# Tuning a minibinder against a bacterial DUF1330 protein

The starting design is a helical, 93-residue minibinder. Its fourth helix lies across a helix and neighbouring strands of the target, a bacterial DUF1330 domain-containing protein, with its first helix alongside. All structures and binding effects here are computed predictions, not measurements.

Target sequence: MAGGCVGGRLTARSEVEAGSKRRISMLDSAVQPNGDIQMAAYFIAQYVVNDVALYGEYAAAAGPTVAAHGGEVVVFDVAAETIEGSPPGPQTVIIKFESTEQAKGWYNSSEYQDIVNKRLAASNGFSVLSQSMNTGD

Starting binder: EKREKIKAKLREMYDILKEQVKESGVDNPDVKKFLDYLEEVMNNDEDPTKEDIERLMKLAKRLLESSKKDPDFAVFVAAYLITAIAQILKEMQ

Modelled complex:
Amino acid sequence: MAGGCVGGRLTARSEVEAGSKRRISMLDSAVQPNGDIQMAAYFIAQYVVNDVALYGEYAAAAGPTVAAHGGEVVVFDVAAETIEGSPPGPQTVIIKFESTEQAKGWYNSSEYQDIVNKRLAASNGFSVLSQSMNTGD
Amino acid sequence: EKREKIKAKLREMYDILKEQVKESGVDNPDVKKFLDYLEEVMNNDEDPTKEDIERLMKLAKRLLESSKKDPDFAVFVAAYLITAIAQILKEMQ
């Protein structure tokens, strides 16, 4: 039923009653076609590298994973200046993706998950995923 | 004692960067400049000097700057090289 319904259609099961139209069904891609603007997402990390050799193993493999998921490294500063507060370390990385979904797709991909523990073990810091603001543009 | 560790770190940097170039086919002149100088330092019969390592740092910083919108990940490797070289310079004091 489902698989071959590319654009075609499938239905549901379980109707015991009226139902049905799974066809109404199921808006396979009638998902939110409301014109929402897809907003860029930024993966932001800041850390200190404590195990340089282990970080190097991560670094050799990391870039291709970002590229495969459409990420663009827009900041890579190994010595970011502290303006206030107590940043965990000077290395600052910001990677732009076209959407939160793409950023999470990258982070959760098997190829990135195969190497991410090297960075986590080699460093101390944080990462967050932040979405750009819609300013009406 | 420290000199063997420095040479080992230089060889590790070399291996990482050569693998990057081989896999990506990147044609960045700053990669070539870094690799050429690193090979000279590694193949010299004498121990690396502080000046050798400072020049490697300058070249690694140029690589970081020139790897701007390069999705083949040179920016990650360049950041590693800068961090590793900074550690070597600290140990040579």

Each mutant carries one or more swaps in the binder and is compared with the current lead, initially the starting design.

## 1. A84L

Problem: Binder A84, in helix 4, grazes target V52. Would A84L likely compromise the binder's hold?

Solution: Yes, likely severely. Leucine does pack against V52, so the contacts leave the loss unexplained.

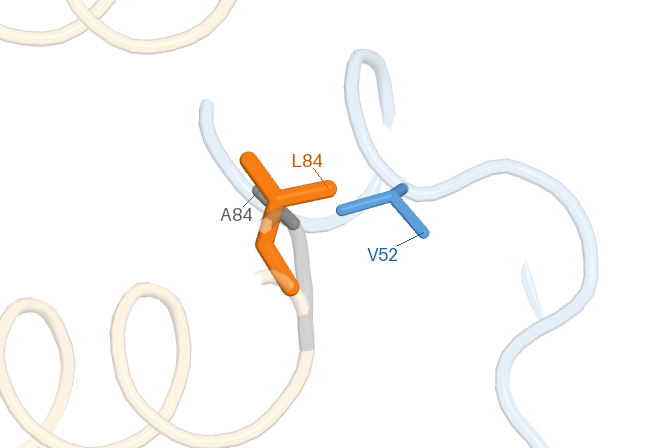
A84L beside target V52, with the old side chain gray, the new one orange and target residues blue. These views use one predicted model apiece and draw its polar contacts as dashes; only those that persist from model to model count as bonds in the text.

## 2. F76L and V77D

Problem: In helix 4, binder F76 nestles among target Y58, A59, A62, G63, V66, V73 and F76, while binder V77 brushes target A59 and A60. How does F76L with V77D look for predicted binding?

Solution: Very poor, and no reliable pose emerges. Removing the ring and placing a charge beside nonpolar residues could both contribute.

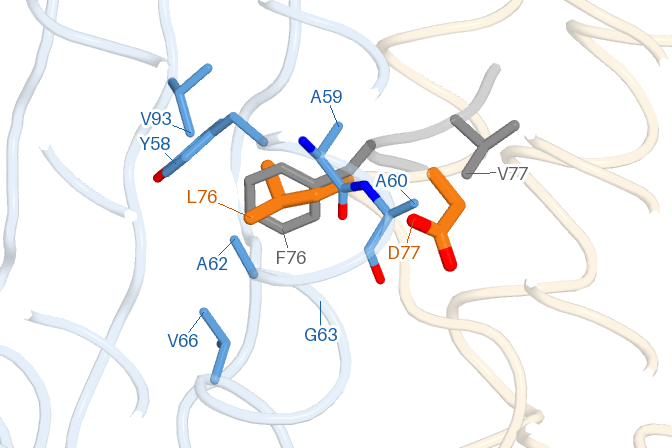
F76L and V77D near target A59, A60, G63 and V66.

## 3. F76N and A79L

Problem: Binder F76 fills that hydrophobic patch, and binder A79, a turn along, touches target F76. What is the predicted net effect of F76N with A79L?

Solution: A large loss in binding, with the placement uncertain. Small, polar asparagine probably suits the patch badly, though leucine may share the blame.

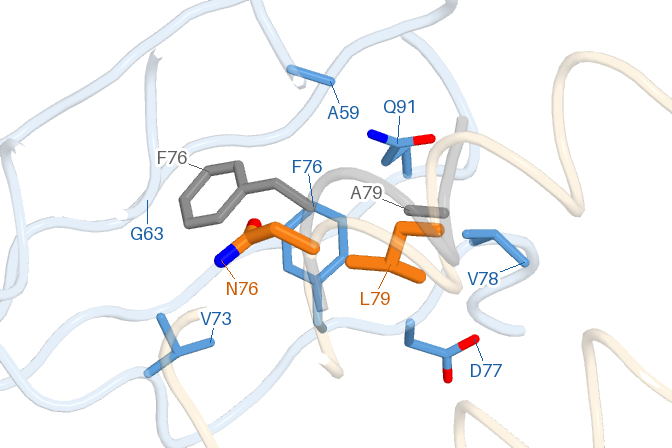
F76N and A79L, overlaid on the earlier pose, near target A59, G63, V73 and F76.

## 4. I16L

Problem: Binder I16, in helix 1, rests on target G56. Would I16L likely weaken the hold?

Solution: Unlikely; it would probably tighten, and this mutant becomes the current lead. Leucine still covers G56, while binder E12 leaves target A53. The contacts show no clear cause, but leucine generally suits helices better than beta-branched isoleucine.

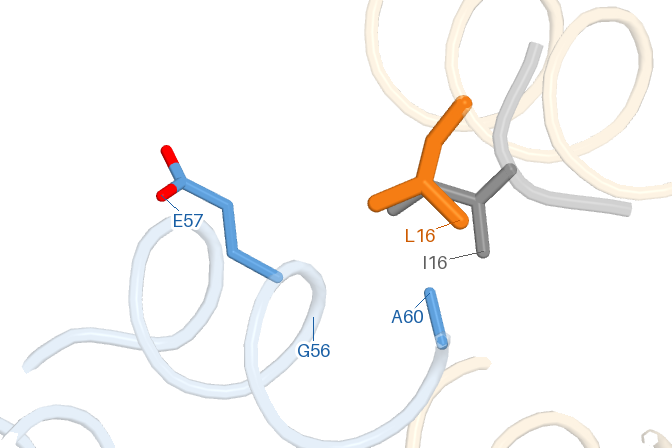
I16L beside target G56, E57 and A60.

## 5. V75L and Q87N

Problem: In helix 4, binder V75 meets target V73 and F76, and binder Q87 skims target V52. How does V75L with Q87N look for binding?

Solution: Poor; predicted binding deteriorates. Both new residues keep the same partners, so the contacts identify no culprit.

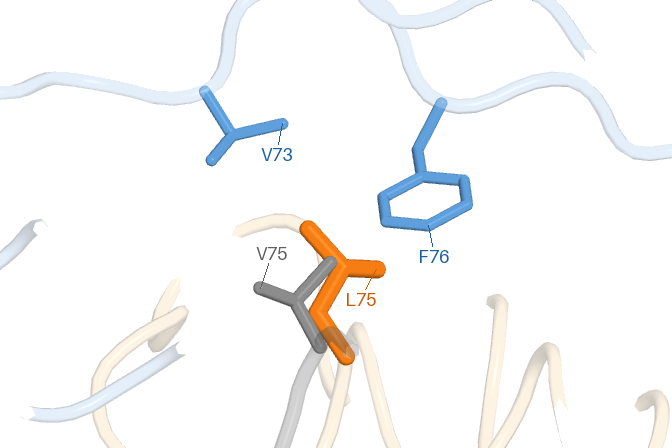
V75L beside target V73 and F76.

## 6. Q20T and I82K

Problem: Binder Q20, in helix 1, lies against target A60, and binder I82, in helix 4, against target loop residue V78. What net effect is expected from Q20T with I82K?

Solution: A large predicted loss in binding. Threonine hardly reaches A60, lysine still meets V78, and the binder shifts, its F76 leaving target Y58 and A62 for A60. Shortening one side chain and charging a hydrophobic contact may each unsettle the fit.

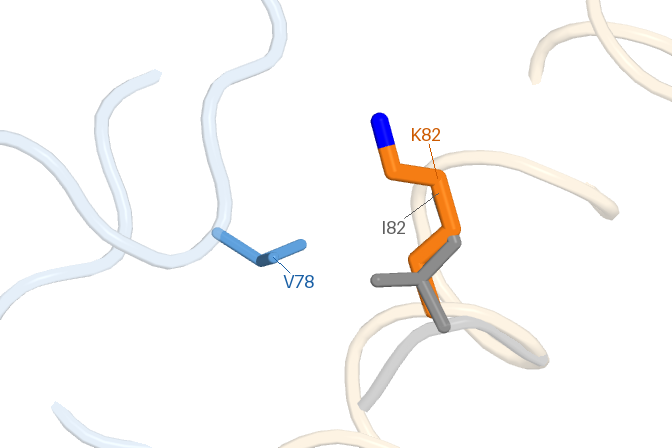
I82K beside target V78.

## 7. L16H and V77L

Problem: Binder L16 covers target G56, and binder V77 just reaches target A59 and A60. Would L16H with V77L likely compromise the hold?

Solution: Yes, it probably would. Histidine hydrogen-bonds to the backbone of G56 and touches target E57 and A60, while L77 stays peripheral. The added contacts may not repay the cost of burying a polar ring, but neither swap is isolated.

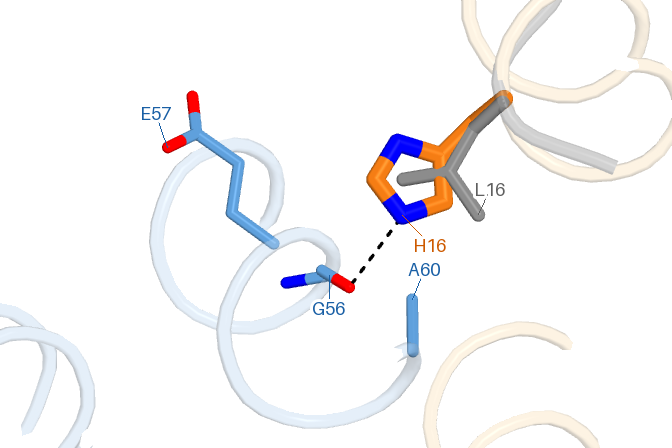
L16H beside target G56, E57 and A60.

## 8. F76L

Problem: Binder F76 sits between the target's helix and strands. How does F76L alone look for binding?

Solution: Very poor; predicted binding falls sharply and no dependable pose remains. Leucine is hydrophobic too, so the patch probably needs the ring's size and flat shape. This swap could suffice to explain mutant 2.

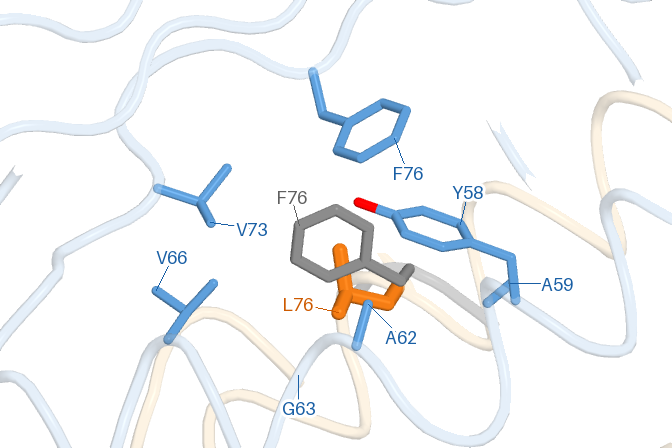
F76L, overlaid on the earlier pose, among target Y58, A59, A62, G63, V66, V73 and F76.

## 9. Q20H and A79G

Problem: Binder Q20 touches target A60, and binder A79 touches target F76. What is the predicted net effect of Q20H with A79G?

Solution: A large loss in binding, without a trustworthy pose. Glycine removes a nonpolar contact and may loosen helix 4, although histidine could also contribute.

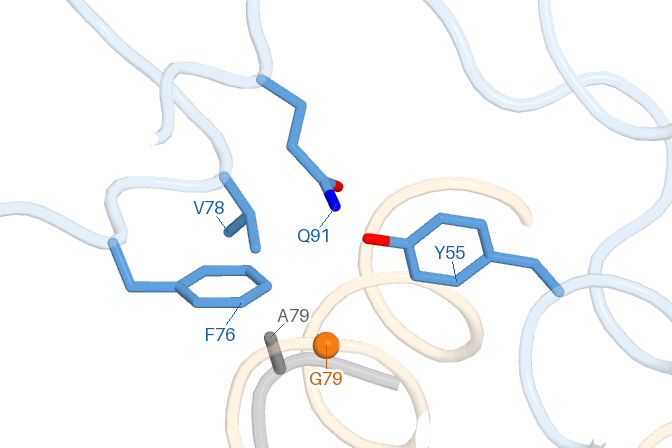
A79G near target Y55, F76, V78 and Q91.

## 10. L16H and Y80F

Problem: Binder L16 rests on target G56, and binder Y80, in helix 4, spans target V52, Y55 and G56. Would L16H with Y80F likely loosen the hold?

Solution: Yes, probably drastically, and the model cannot place the binder reliably. Mutant 7 keeps a pose with H16, which casts suspicion on losing the tyrosine hydroxyl without proving it responsible.

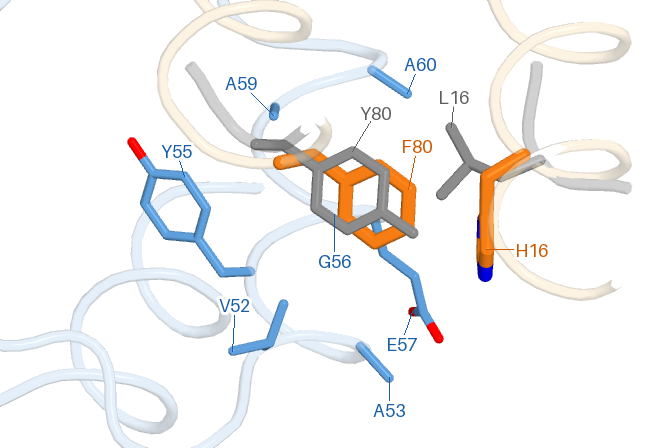
Y80F and L16H, overlaid on the earlier pose, near target V52, Y55, G56 and A60.

## 11. P71V and A84L

Problem: Binder P71, in the loop before helix 4, lightly touches target G63, P64 and A67, and binder A84 grazes target V52. How does P71V with A84L look?

Solution: Poor; predicted binding declines. Valine makes no lasting contact, leucine again presses on V52, and binder F76 loses target V73. Given mutant 1, A84L is a plausible cause.

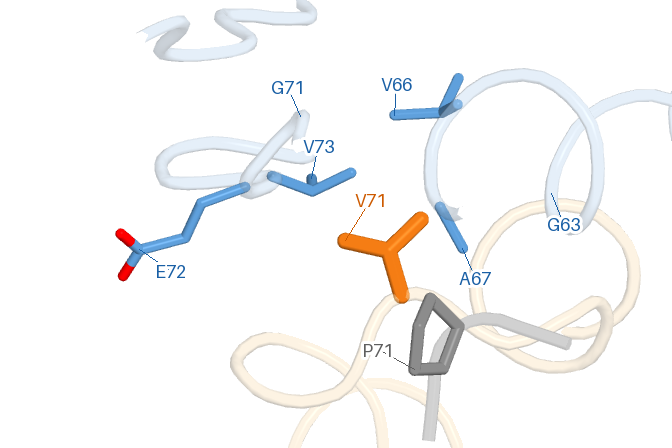
P71V near target G63, V66 and A67.

## 12. K9L and S24Y

Problem: Binder K9 and S24, toward opposite ends of helix 1, have no stable target contacts. What is the predicted net effect of K9L with S24Y?

Solution: A net gain in binding, so both swaps join I16L in the current lead. L9 and binder Q87 now pack against target V52, and Y24 against target P64. Covering more nonpolar surface probably helps, though the swaps' shares cannot be separated.

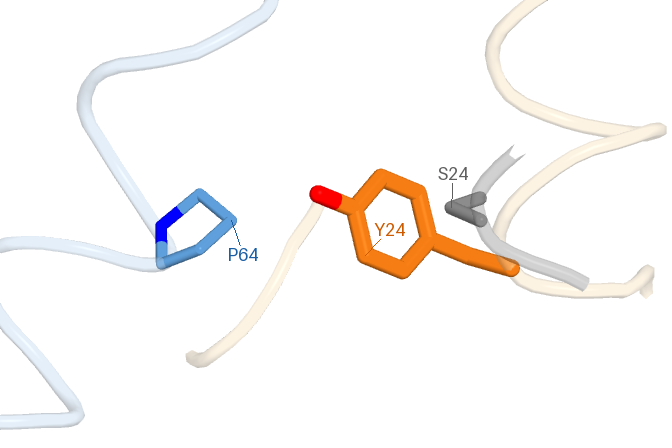
S24Y beside target P64.

## 13. D72P and A79I

Problem: In helix 4, binder D72 brushes target G63 and A67, and binder A79 meets target F76. Would D72P with A79I likely compromise the hold?

Solution: Unlikely; it would probably tighten, and both swaps enter the current lead. Proline settles on A67, and isoleucine reaches target Y55 as well as F76. Binder I82 gains target F76 and binder T83 gains Y55, although some contacts lapse, including binder Q20's hydrogen bond to the target A60 backbone. Proline may steady the start of the helix while isoleucine fills space, but neither is tested alone.

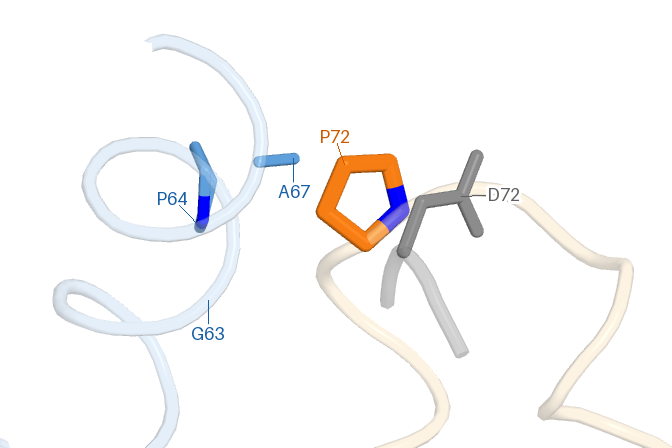
D72P near target G63, P64 and A67.

## 14. M13Y

Problem: Binder M13, in helix 1, makes no consistent target contact. How does M13Y look for binding?

Solution: Very poor; predicted binding drops steeply. Tyrosine reaches target V52, but binder L9 loses V52 and binder L16 loses target A60. The bulky ring probably disturbs the seating of helix 1.

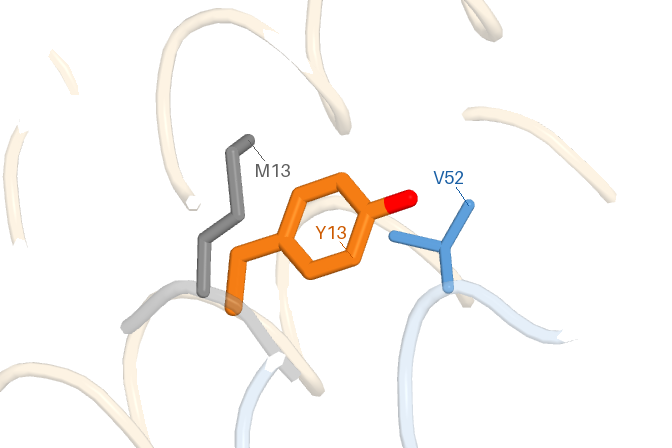
M13Y beside target V52.

## 15. T83Q

Problem: Binder T83, in helix 4, packs against target V49 and Y55 and hydrogen-bonds to target Q91. What is the predicted net effect of T83Q?

Solution: A large loss in binding, with no convincing pose. Threonine offers a methyl and a hydroxyl at short reach, a fit that longer glutamine probably cannot reproduce.

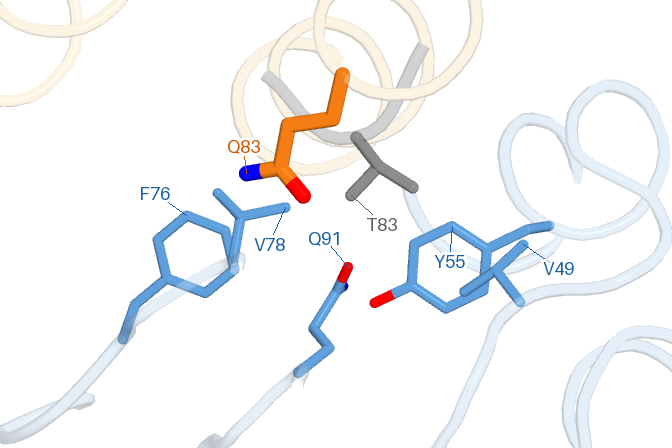
T83Q, overlaid on the earlier pose, near target V49, Y55 and Q91.

## 16. M13Y and F73E

Problem: Binder M13 has no steady target partner, and binder F73, in helix 4, skims target P64. Would M13Y with F73E likely compromise the hold?

Solution: Yes, likely severely. Glutamate lies against target G63 and P64, but tyrosine only grazes target V52. Binder L9 loses V52, and binder L16 loses target G56 and A60. This echoes mutant 14, so M13Y may account for the loss.

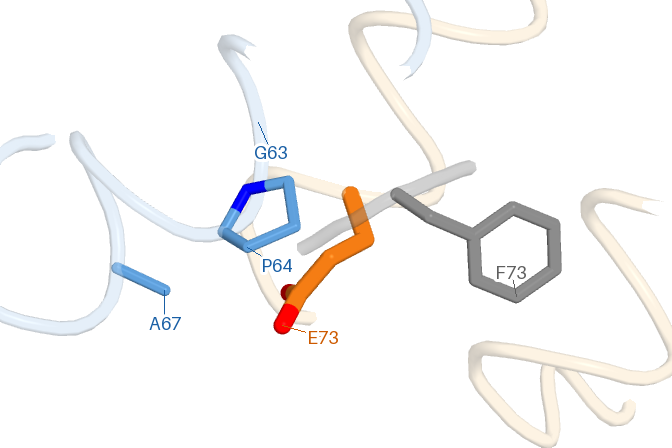
F73E near target G63, P64 and A67.

## What this target wants

The best design is mutant 13, carrying K9L, I16L, S24Y, D72P and A79I. Its modelled interface is confident, and it is predicted to bind far better than the starting design.

Final binder: EKREKIKALLREMYDLLKEQVKEYGVDNPDVKKFLDYLEEVMNNDEDPTKEDIERLMKLAKRLLESSKKDPPFAVFVAIYLITAIAQILKEMQ

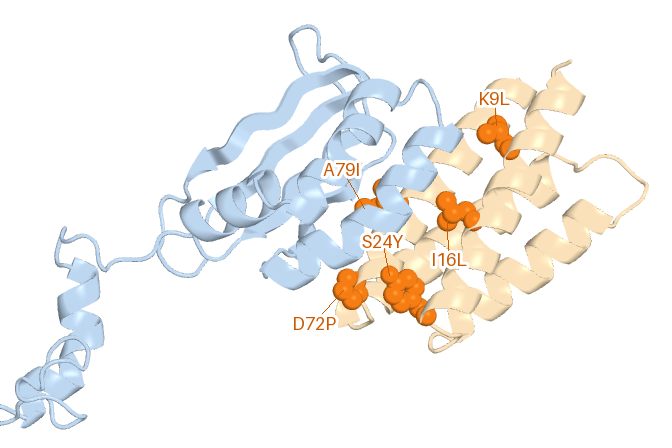
The final complex, with the target pale blue, the binder pale orange and side chains changed from the start as orange spheres.

The predictions favor a closely fitted, mostly nonpolar interface built on binder helix 4. The clearest preferences are phenylalanine at binder position 76, against target A59, A62, G63, V66 and V73, and compact threonine at 83, bonding to target Q91. Binder I79 and I82 cover target F76, while binder Y80 lies over target V52 and G56.

In helix 1, the predictions favor leucine at 16, over target G56 and A60. Binder L9 with Y24, and P72 with I79, are supported only as pairs, and Y24 has no listed place among the final model's contacts.

The swaps to avoid are leucine at 76 or 84, glutamine at 83 and tyrosine at 13. Histidine at 16, glycine at 79, phenylalanine at 80 and lysine at 82 are suspect, though seen only in combinations. An extra contact alone does not ensure better predicted binding, especially when it displaces its neighbours.